# Design review: a nanobody against a Phaeodactylibacter DUF4326 protein

The starting design is a nanobody (VHH) that sets all three of its CDR loops against an arginine-rich surface, made mostly of loops, on a DUF4326 domain-containing protein from Phaeodactylibacter sp. All structures and outcomes described here are computed predictions, and none has been checked by experiment.

Target sequence: MPKRIHRKTRYTKLPEGAVLVTRGSRWGNPFRLVEHGGEYTREESIRLYREYIIKKIREEPERYDLSLLRGKDLACSCKLEELCHGDVLLELANGPAFA

Starting design: QVQLVESGGGSVQAGGSLRLSCAASGNLLHVNSFGWFRQAPGKEREGVAALNINFDIPYYADSVKGRFTVSLDNAKNTVYLQMNSLKPEDTALYYCAARLDLDYYTDDPYSLYAYWGQGTQVTVSA

A model of the two together, with the target as the first chain:
């Protein structure tokens, strides 16, 4: 079962086959949380991220190809007990086919 | 694995305009930013403009804000630097560069560029 991995620091080695979805990657969340200097609550950020990434997948399907994530563990900086954009990506990549 | 070829340099009088082009080829799926850098004789290379292509966010050095515009034509994989109101101090060798996806986020738009073009000369006469 693909899952989120909490990457505590940028120096944490990832398991083989895991995919980074942090802000330095194409899968990052541009809607920064208030606690990180942005303007969004966690719930708002994740809601906006879903709309944003679906649009990216539709408009740039080669760059935002969900098959690159399907069946893969996804690494981000969020704690596992917190909701994050990685949960959106797990749902989209491993759920019903996206067109 | 990324190749970058600049063009569009030349000589122009102060107050004039030039548009630099950077044709990118190779494996571009992992590129997260394109940057324009410049180096004048006897000076260190400096970042001038950058474009985060994941979020479509442009960045500019203070010395060029309002005069230069960076953009990307996705269909042609070509990055542009529109340079308006040119000044003699803009005279330099201009480089295009590409940065790959990072395993962390950085606030510095001009660091960690891995691929570089050969440069195109811009000369601005008083």
């Amino acid at each position: 079962m693909p899952k989120r991995i909490h990457r505590k620091t940028r120096y944490t080695k990832l398991p083989e086959g895991a995919v980074l979805v942090t802000r330095g990657s194409r899968w990052g969340n541009p809607f920064r949380l208030v606690e990180h200097g942005g303007e969004y609550t966690r719930e708002e950020s994740i809601r906006l991220y879903r709309e944003y990434i679906i649009k990216k997948i539709r408009e740039e399907p080669e760059r935002y190809d969900l098959s690159l994530l399907r069946g893969k563990d996804l690494a981000c900086s969020c704690k596992l007990e917190e909701l994050c954009h990685g949960d959106v990506l797990l749902e989209l990549a491993n759920g019903p086919a996206f067109a | 694995q990324v190749q970058l070829v600049e063009s569009g340099g030349g000589s122009v009088q102060a107050g004039g305009s030039l548009r630099l082009s950077c044709a990118a080829s190779g494996n571009l799926l992992h590129v997260n930013s394109f940057g324009w850098f410049r180096q004048a004789p006897g000076k260190e290379r400096e970042g001038v403009a950058a474009l985060n292509i994941n979020f479509d966010i442009p960045y500019y050095a203070d010395s060029v804000k309002g005069r230069f515009t960076v953009s990307l034509d996705n269909a042609k994989n070509t990055v542009y630097l529109q340079m308006n109101s040119l000044k003699p101090e803009d005279t330099a060798l201009y480089y295009c560069a590409a940065r790959l996806d990072l395993d962390y986020y950085t606030d510095d738009p001009y660091s960690l560029y891995a691929y570089w073009g050969q440069g195109t000369q811009v000369t601005v006469s008083a």

Residues are numbered sequentially along each chain, not by an antibody scheme. In CDR1, L29, H30 and V31 hydrogen-bond to the target's R26 or R63, and N32 to the backbone of target G24. In CDR2, I53 rests on target R63, N54 hydrogen-bonds to target S25, Y52, K56 and R63, F55 lies against target R23, G28 and P30, and D56 pairs with target K56. In CDR3, D101 forms a salt bridge with target R26, the backbones of L102 and D103 bond to target G24 and R7, and Y104 and Y105 lean on target R10 and R23.

Each round applies a set of swaps to the template, meaning the best design so far.

## The surface around target R26 and R63

Round 1 tries L28M/V31P/D101P, and predicted binding is greatly reduced. In the template, binder L28 only grazes target R63, but the V31 backbone bonds to that arginine, and D101 lies against target S25 while pairing with R26. The variant cannot be placed on the target with confidence. Proline removes the charge at 101 and restricts the backbone in both loops, either of which could account for the loss. The starting design remains the template.

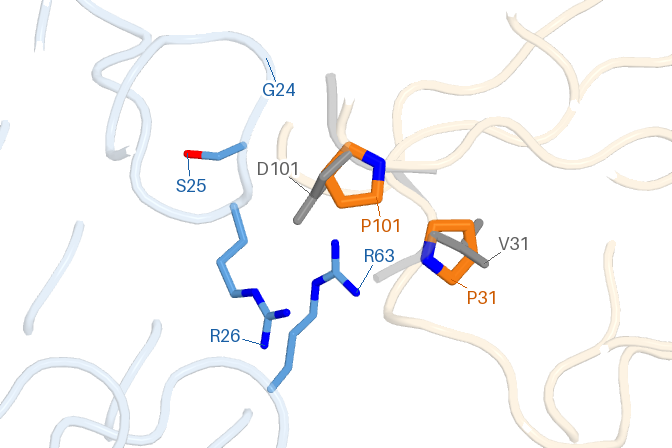
Binder swaps D101P and V31P laid onto the earlier pose near target G24, S25, R26 and R63, with old side chains in gray, new ones in orange and target residues in blue. Dashes in these pictures mark polar contacts in a single prediction; the text counts only contacts that most of the models share.

With H30Y/N54H in round 2, predicted binding is essentially unchanged. Binder Y30 rests against target R26 where histidine made a hydrogen bond. Binder H54 keeps the backbone bonds to target Y52 and K56 but trades the bonds to target S25 and R63 for one to Y64, while the binder's L28 backbone gains a bond to target R63. Gains and losses appear to cancel, and neither swap is carried forward.

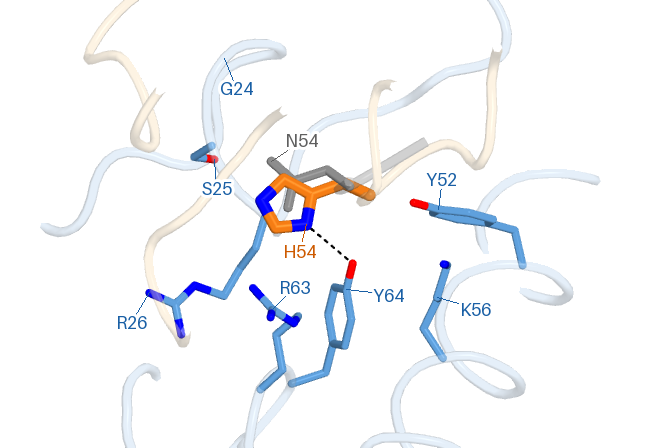
Binder swap N54H among target S25, R26, Y52, K56, R63 and Y64.

Round 3, L29Y/I53P, gives a far poorer predicted binder and is dropped. Both original side chains lie against target R63, and the L29 backbone bonds to target R26 and R63. No reliable pose emerges after the swaps. A proline just ahead of binder N54 and F55 may distort CDR2, although the tyrosine could also contribute.

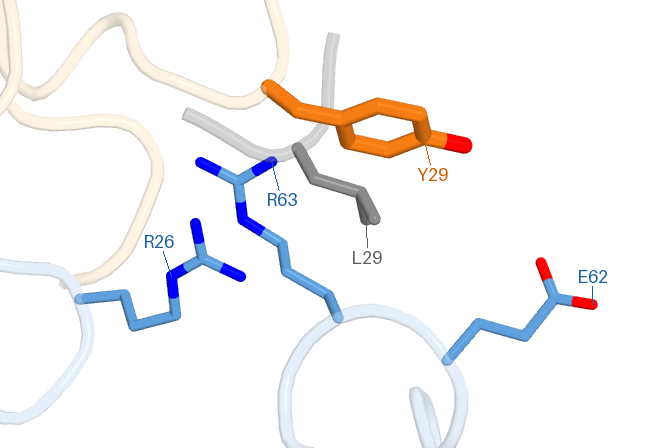
Binder swap L29Y beside target R26, E62 and R63.

Round 4 changes the same positions with L29W/I53R, and predicted binding improves. Binder W29 keeps the backbone bond to target R26, spreads its ring over target R26 and L68, and hydrogen-bonds to the backbone of target E62. Binder R53 still rests on target R63, despite their like charges, and binder H30 loses its bond to target R26. The indole, offering a broad surface and a hydrogen-bond donor together, is a plausible source of the gain, but the swaps are not tested apart. Both enter the template.

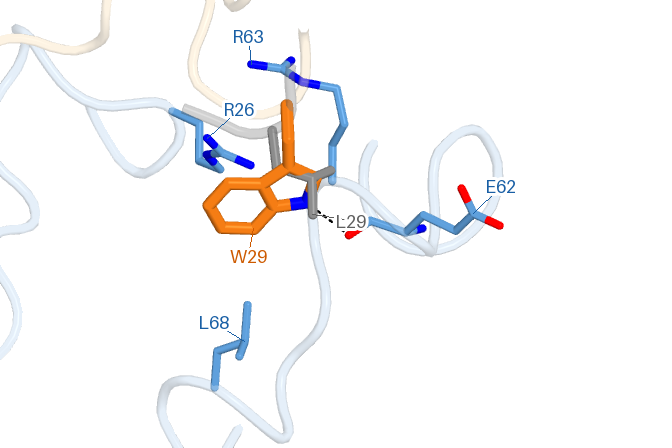
Binder swap L29W with target R26, E62, R63 and L68.

## The target loop around R23 and G24

In round 5, L102I/D107Y sharply reduces predicted binding. The template's L102 bonds backbone to backbone with target G24, and its D107 forms a salt bridge with target R32. The variant's placement is too uncertain to read contacts from. Tyrosine cannot supply that salt bridge, and isoleucine, which branches close to the main chain, might disturb the backbone pairing. The template stands.

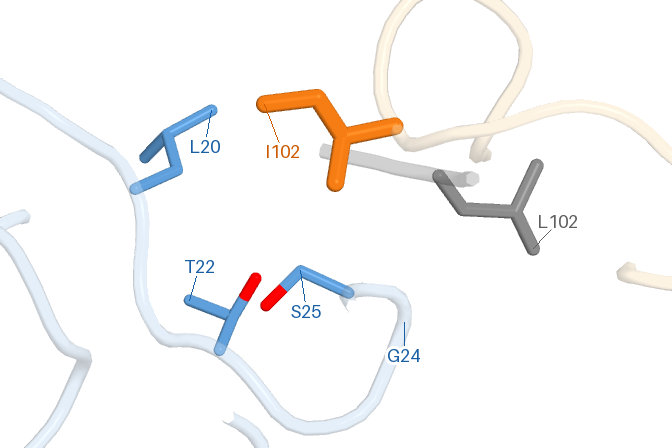
Binder swap L102I laid onto the earlier pose near target L20, T22, G24 and S25.

Round 6 brings P58T/L102H/Y105E and a better predicted binder. Binder H102 retains the backbone bond to target G24 and now also nestles against that glycine. Binder E105 gives up the tyrosine's contact with target R23 without finding a lasting partner, and binder position 58 has none before or after. Elsewhere, binder D103 gains a salt bridge with target R10, binder D107 gains one with target R23, and the binder's R53 backbone bonds to target K56. The benefit may therefore be partly indirect, with CDR3 settling so that its existing acids reach more arginines. All three swaps are kept.

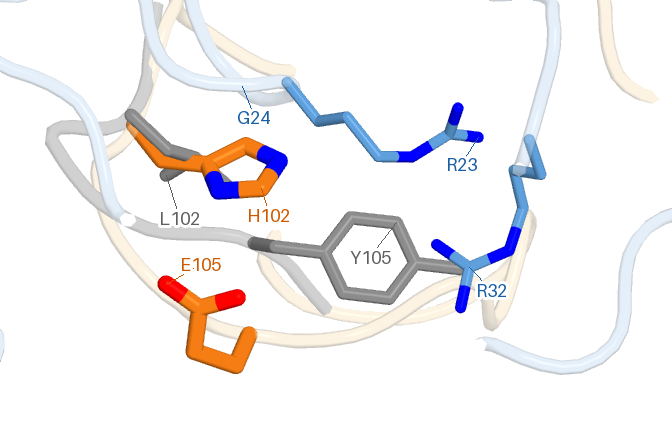
Binder swaps L102H and Y105E with target R23, G24 and R32.

After F55Y/D103N in round 7, predicted binding is much reduced. Binder Y55 stays against target G28 and P30 and bonds to the backbone of target R23, but loses the phenylalanine's packing against target R23 and N29. Binder N103 gives up the salt bridges to target R7 and R10 and turns to target L20, while binder D107 no longer rests against target R32. The new hydrogen bonds seem a poor exchange for the lost charge pairs and ring contacts, and the template is retained.

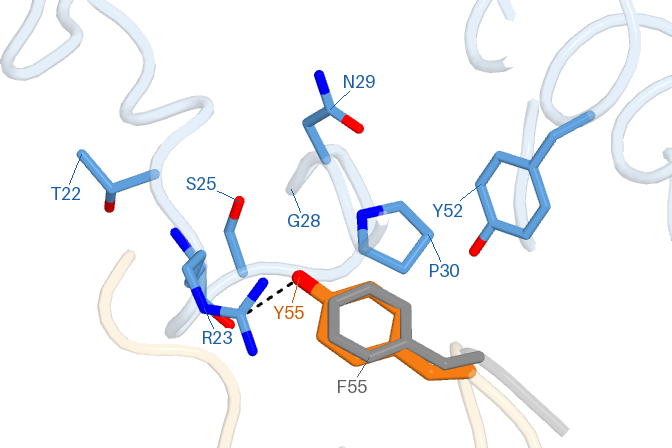
Binder swap F55Y among target R23, G28, N29, P30 and Y52.

## CDR2 between target P30 and K56

Round 8, F34L/D56E, improves predicted binding. Binder position 34 makes no persistent target contact with either side chain. Binder E56 keeps the salt bridge to target K56, though it now lies near target E59 as well as E60, both of like charge. Binder N54 bonds to target Y64 through its side chain instead of its backbone. These small differences do not clearly explain the gain. Both swaps join the template.

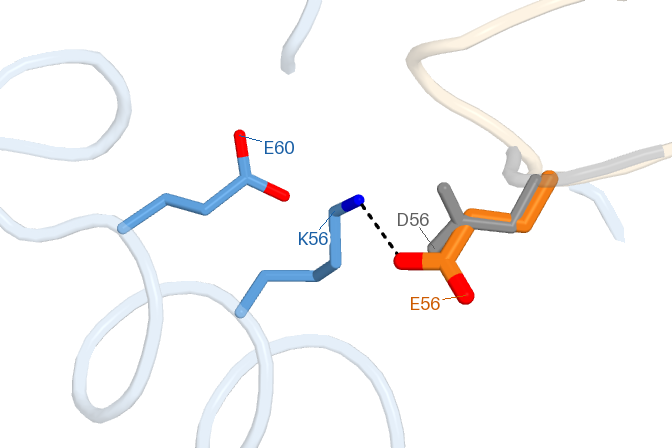
Binder swap D56E beside target K56 and E60.

N54R/D103S/E105Q makes a much poorer predicted binder in round 9. The template's N54 hydrogen-bonds to target Y52, K56, R63 and Y64, its D103 pairs with target R7 and R10, and its E105 only brushes the surface. The variant has no dependable pose. Likely causes are a bulky positive side chain next to target R26 and R63 and the loss of the acid at 103. None of the swaps is kept.

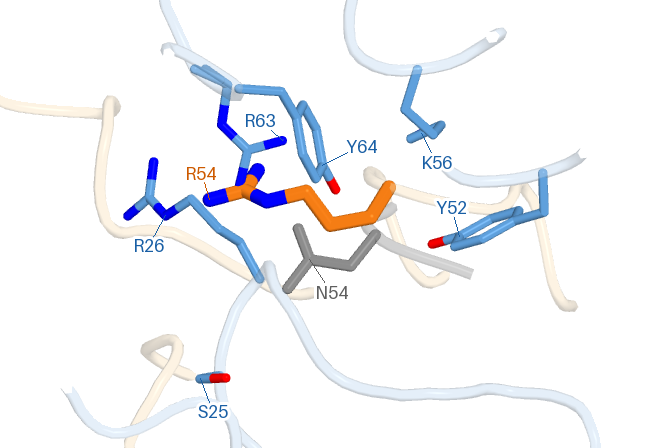
Binder swap N54R laid onto the earlier pose among target R26, Y52, K56, R63 and Y64.

Round 10 tests F55Y/Y104M, and predicted binding falls steeply. In the template, F55 fits against target R23, G28, N29 and P30, while Y104 both leans on and hydrogen-bonds to target R10. The variant cannot be positioned reliably and is set aside. Tyrosine at 55 is shared with round 7, suggesting that its hydroxyl is unwelcome, although methionine at 104 also removes a ring and hydroxyl suited to arginine.

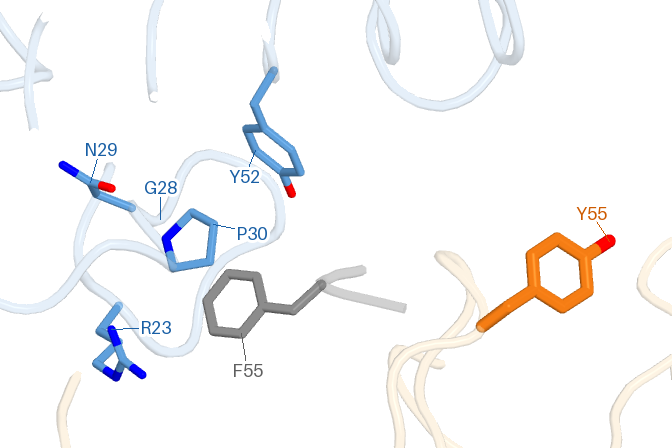
Binder swap F55Y laid onto the earlier pose near target R23, G28, N29, P30 and Y52.

Round 11, F55L/E56G, also yields a far poorer predicted binder. Of the phenylalanine's partners, binder L55 reaches only target P30. Binder G56 loses the salt bridge to target K56, and the binder's R53 backbone loses its bond to the same lysine. Shrinking both side chains appears to loosen CDR2 from the target's loop and helix at once, so the template holds.

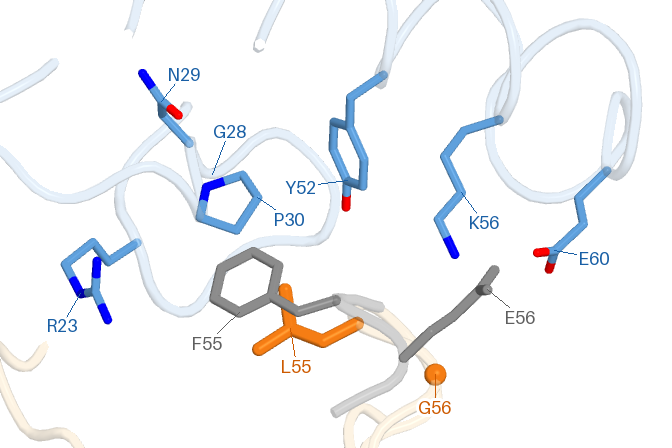
Binder swaps F55L and E56G with target R23, G28, N29, P30, K56 and E60.

## Aromatic contacts and charge pairs across the interface

With F55V/D103K/D107T in round 12, predicted binding is greatly reduced. The template's D103 pairs with target R7 and R10, and its D107 with target R23 and R32. Lysine reverses the first charge, threonine removes the second, and valine is probably too short to cover the surface under binder F55. Any of these could explain why no convincing pose is found, and the variant is discarded.

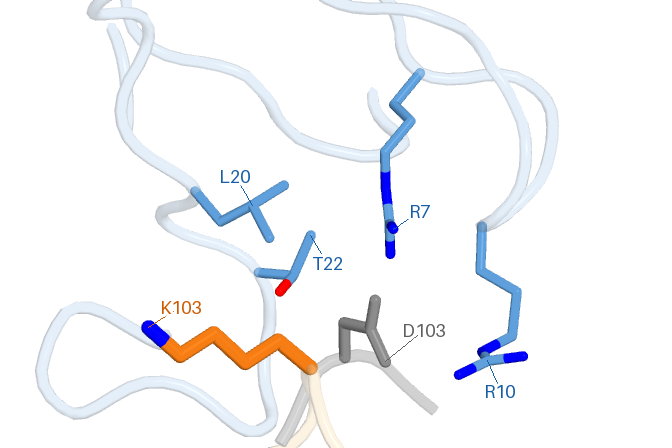
Binder swap D103K laid onto the earlier pose near target R7, R10, L20 and T22.

Round 13 applies F55H/E56D/Y104R and produces a much poorer predicted binder. The pose shifts: binder H55 has no stable contact, binder D56 leaves target K56 and only skims P30, and binder R104 leaves target R10 and only skims L20. New contacts, including a salt bridge from binder R53 to target E60, come with losses between binder W29 and N54 and target R26. Aspartate at 56 served in earlier templates, so suspicion falls on the polar ring at 55 and on repulsion between binder R104 and target R10. The template is unaltered.

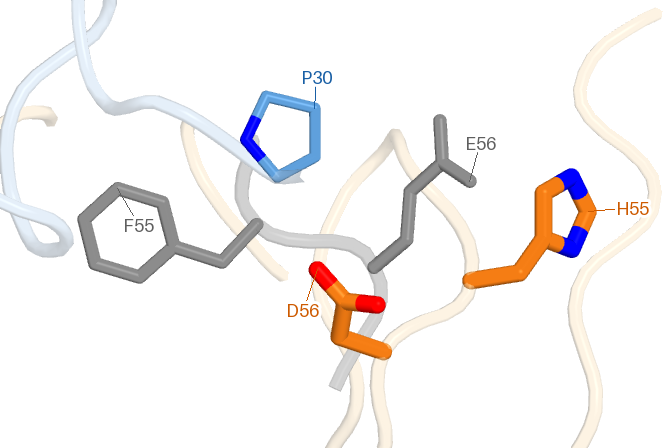
Binder swaps F55H and E56D near target P30, with the old binder laid onto the new pose.

In round 14, F55H/E105D lowers predicted binding severely and is not adopted. The variant has no trustworthy placement. The template's E105 makes only glancing contact with target R7, T22 and S77, and aspartate preserves its charge. The likelier cause is thus the smaller, more polar ring at 55, where phenylalanine covers target R23 and G28 to P30.

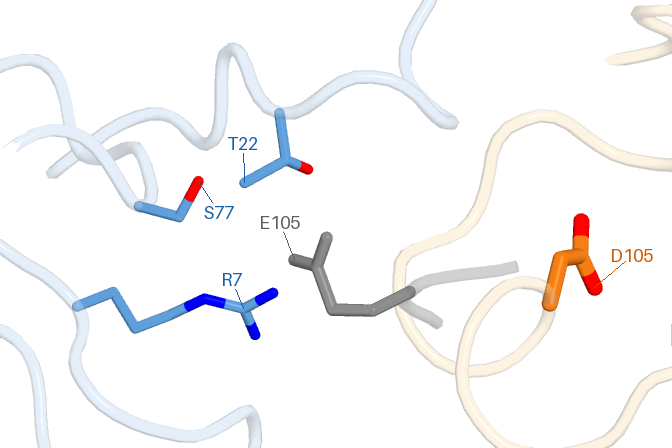
Binder swap E105D laid onto the earlier pose near target R7, T22 and S77.

Round 15, F55T/D101R/D103E, leaves predicted binding far below that of the template, which stays. No pose is well supported. Threonine removes the ring at 55, and arginine at 101 puts a positive charge where an acid paired with target R26; both are plausible causes. Any effect of lengthening the acid that faces target R7 and R10 cannot be separated from theirs.

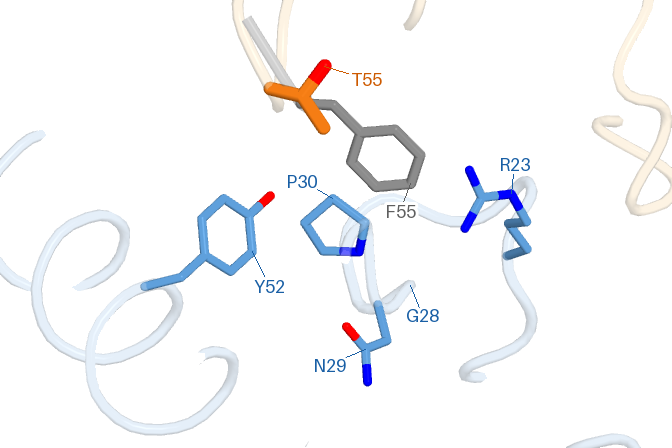
Binder swap F55T laid onto the earlier pose near target R23, G28, N29, P30 and Y52.

Round 16 tries W29D/D107E, and the result is a far poorer predicted binder. The template's W29 covers target R26, R63 and L68, and its D107 bridges target R23 and R32. The variant cannot be placed with any certainty, although it offers more negative charge to a basic surface. Aspartate probably cannot replace the indole's broad contact, and the longer acid at 107 may fit its arginines less well.

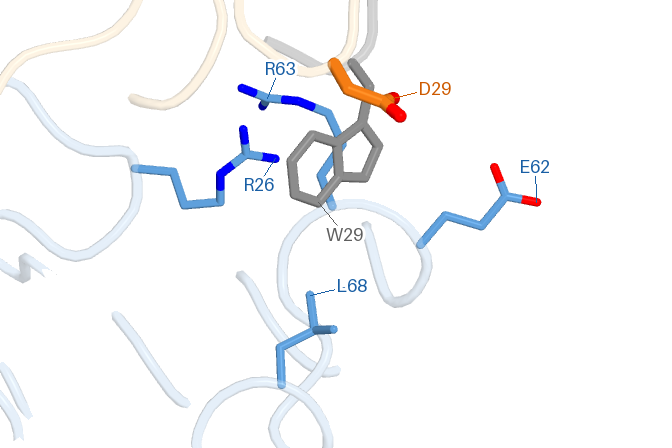
Binder swap W29D laid onto the earlier pose near target R26, E62, R63 and L68.

## The whole interface

The best design is the template from round 8, carrying L29W/F34L/I53R/D56E/P58T/L102H/Y105E. It is a far better predicted binder than the starting design, and its interface is modelled with moderate confidence.

Final design: QVQLVESGGGSVQAGGSLRLSCAASGNLWHVNSLGWFRQAPGKEREGVAALNRNFEITYYADSVKGRFTVSLDNAKNTVYLQMNSLKPEDTALYYCAARLDHDYETDDPYSLYAYWGQGTQVTVSA

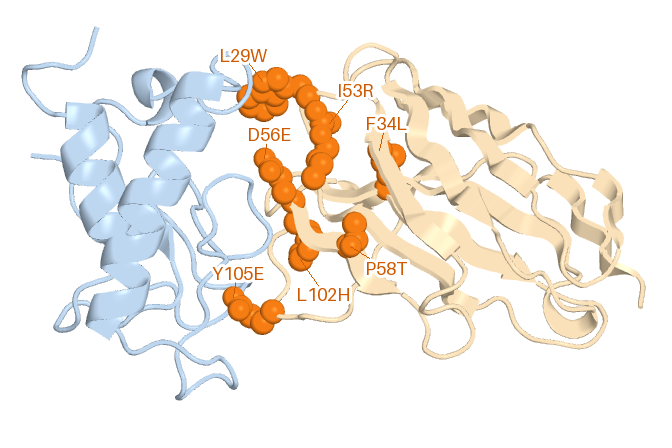
The whole final complex, with the target in pale blue, the binder in pale orange and side chains that differ from the start as orange spheres.

Every round combines swaps, so preferences at single positions are inferences. The predictions favor two aromatic anchors on the binder: tryptophan at 29, over target R26, R63 and L68, and phenylalanine at 55, against target R23 and G28 to P30. Every variant with tyrosine, leucine, valine, histidine or threonine at 55 is a much poorer predicted binder.

They also favor binder acids placed against particular basic residues: D101 at target R26, D103 at target R7 and R10, D107 at target R23 and R32, and E56 at target K56. Binder N54 supplies hydrogen bonds between these sites, with histidine apparently tolerated there, while H102 holds the backbone pairing with target G24 and Y104 presents an aromatic side chain to target R10.

The predictions weigh against new prolines in the contacting loops, positive charge at binder positions 54, 101, 103 or 104, loss of the paired acids, and trading an aromatic anchor for extra charge. Binder R53 is accommodated beside target R63 and the W29D variant fares badly, so local fit appears to matter more on this target than net charge.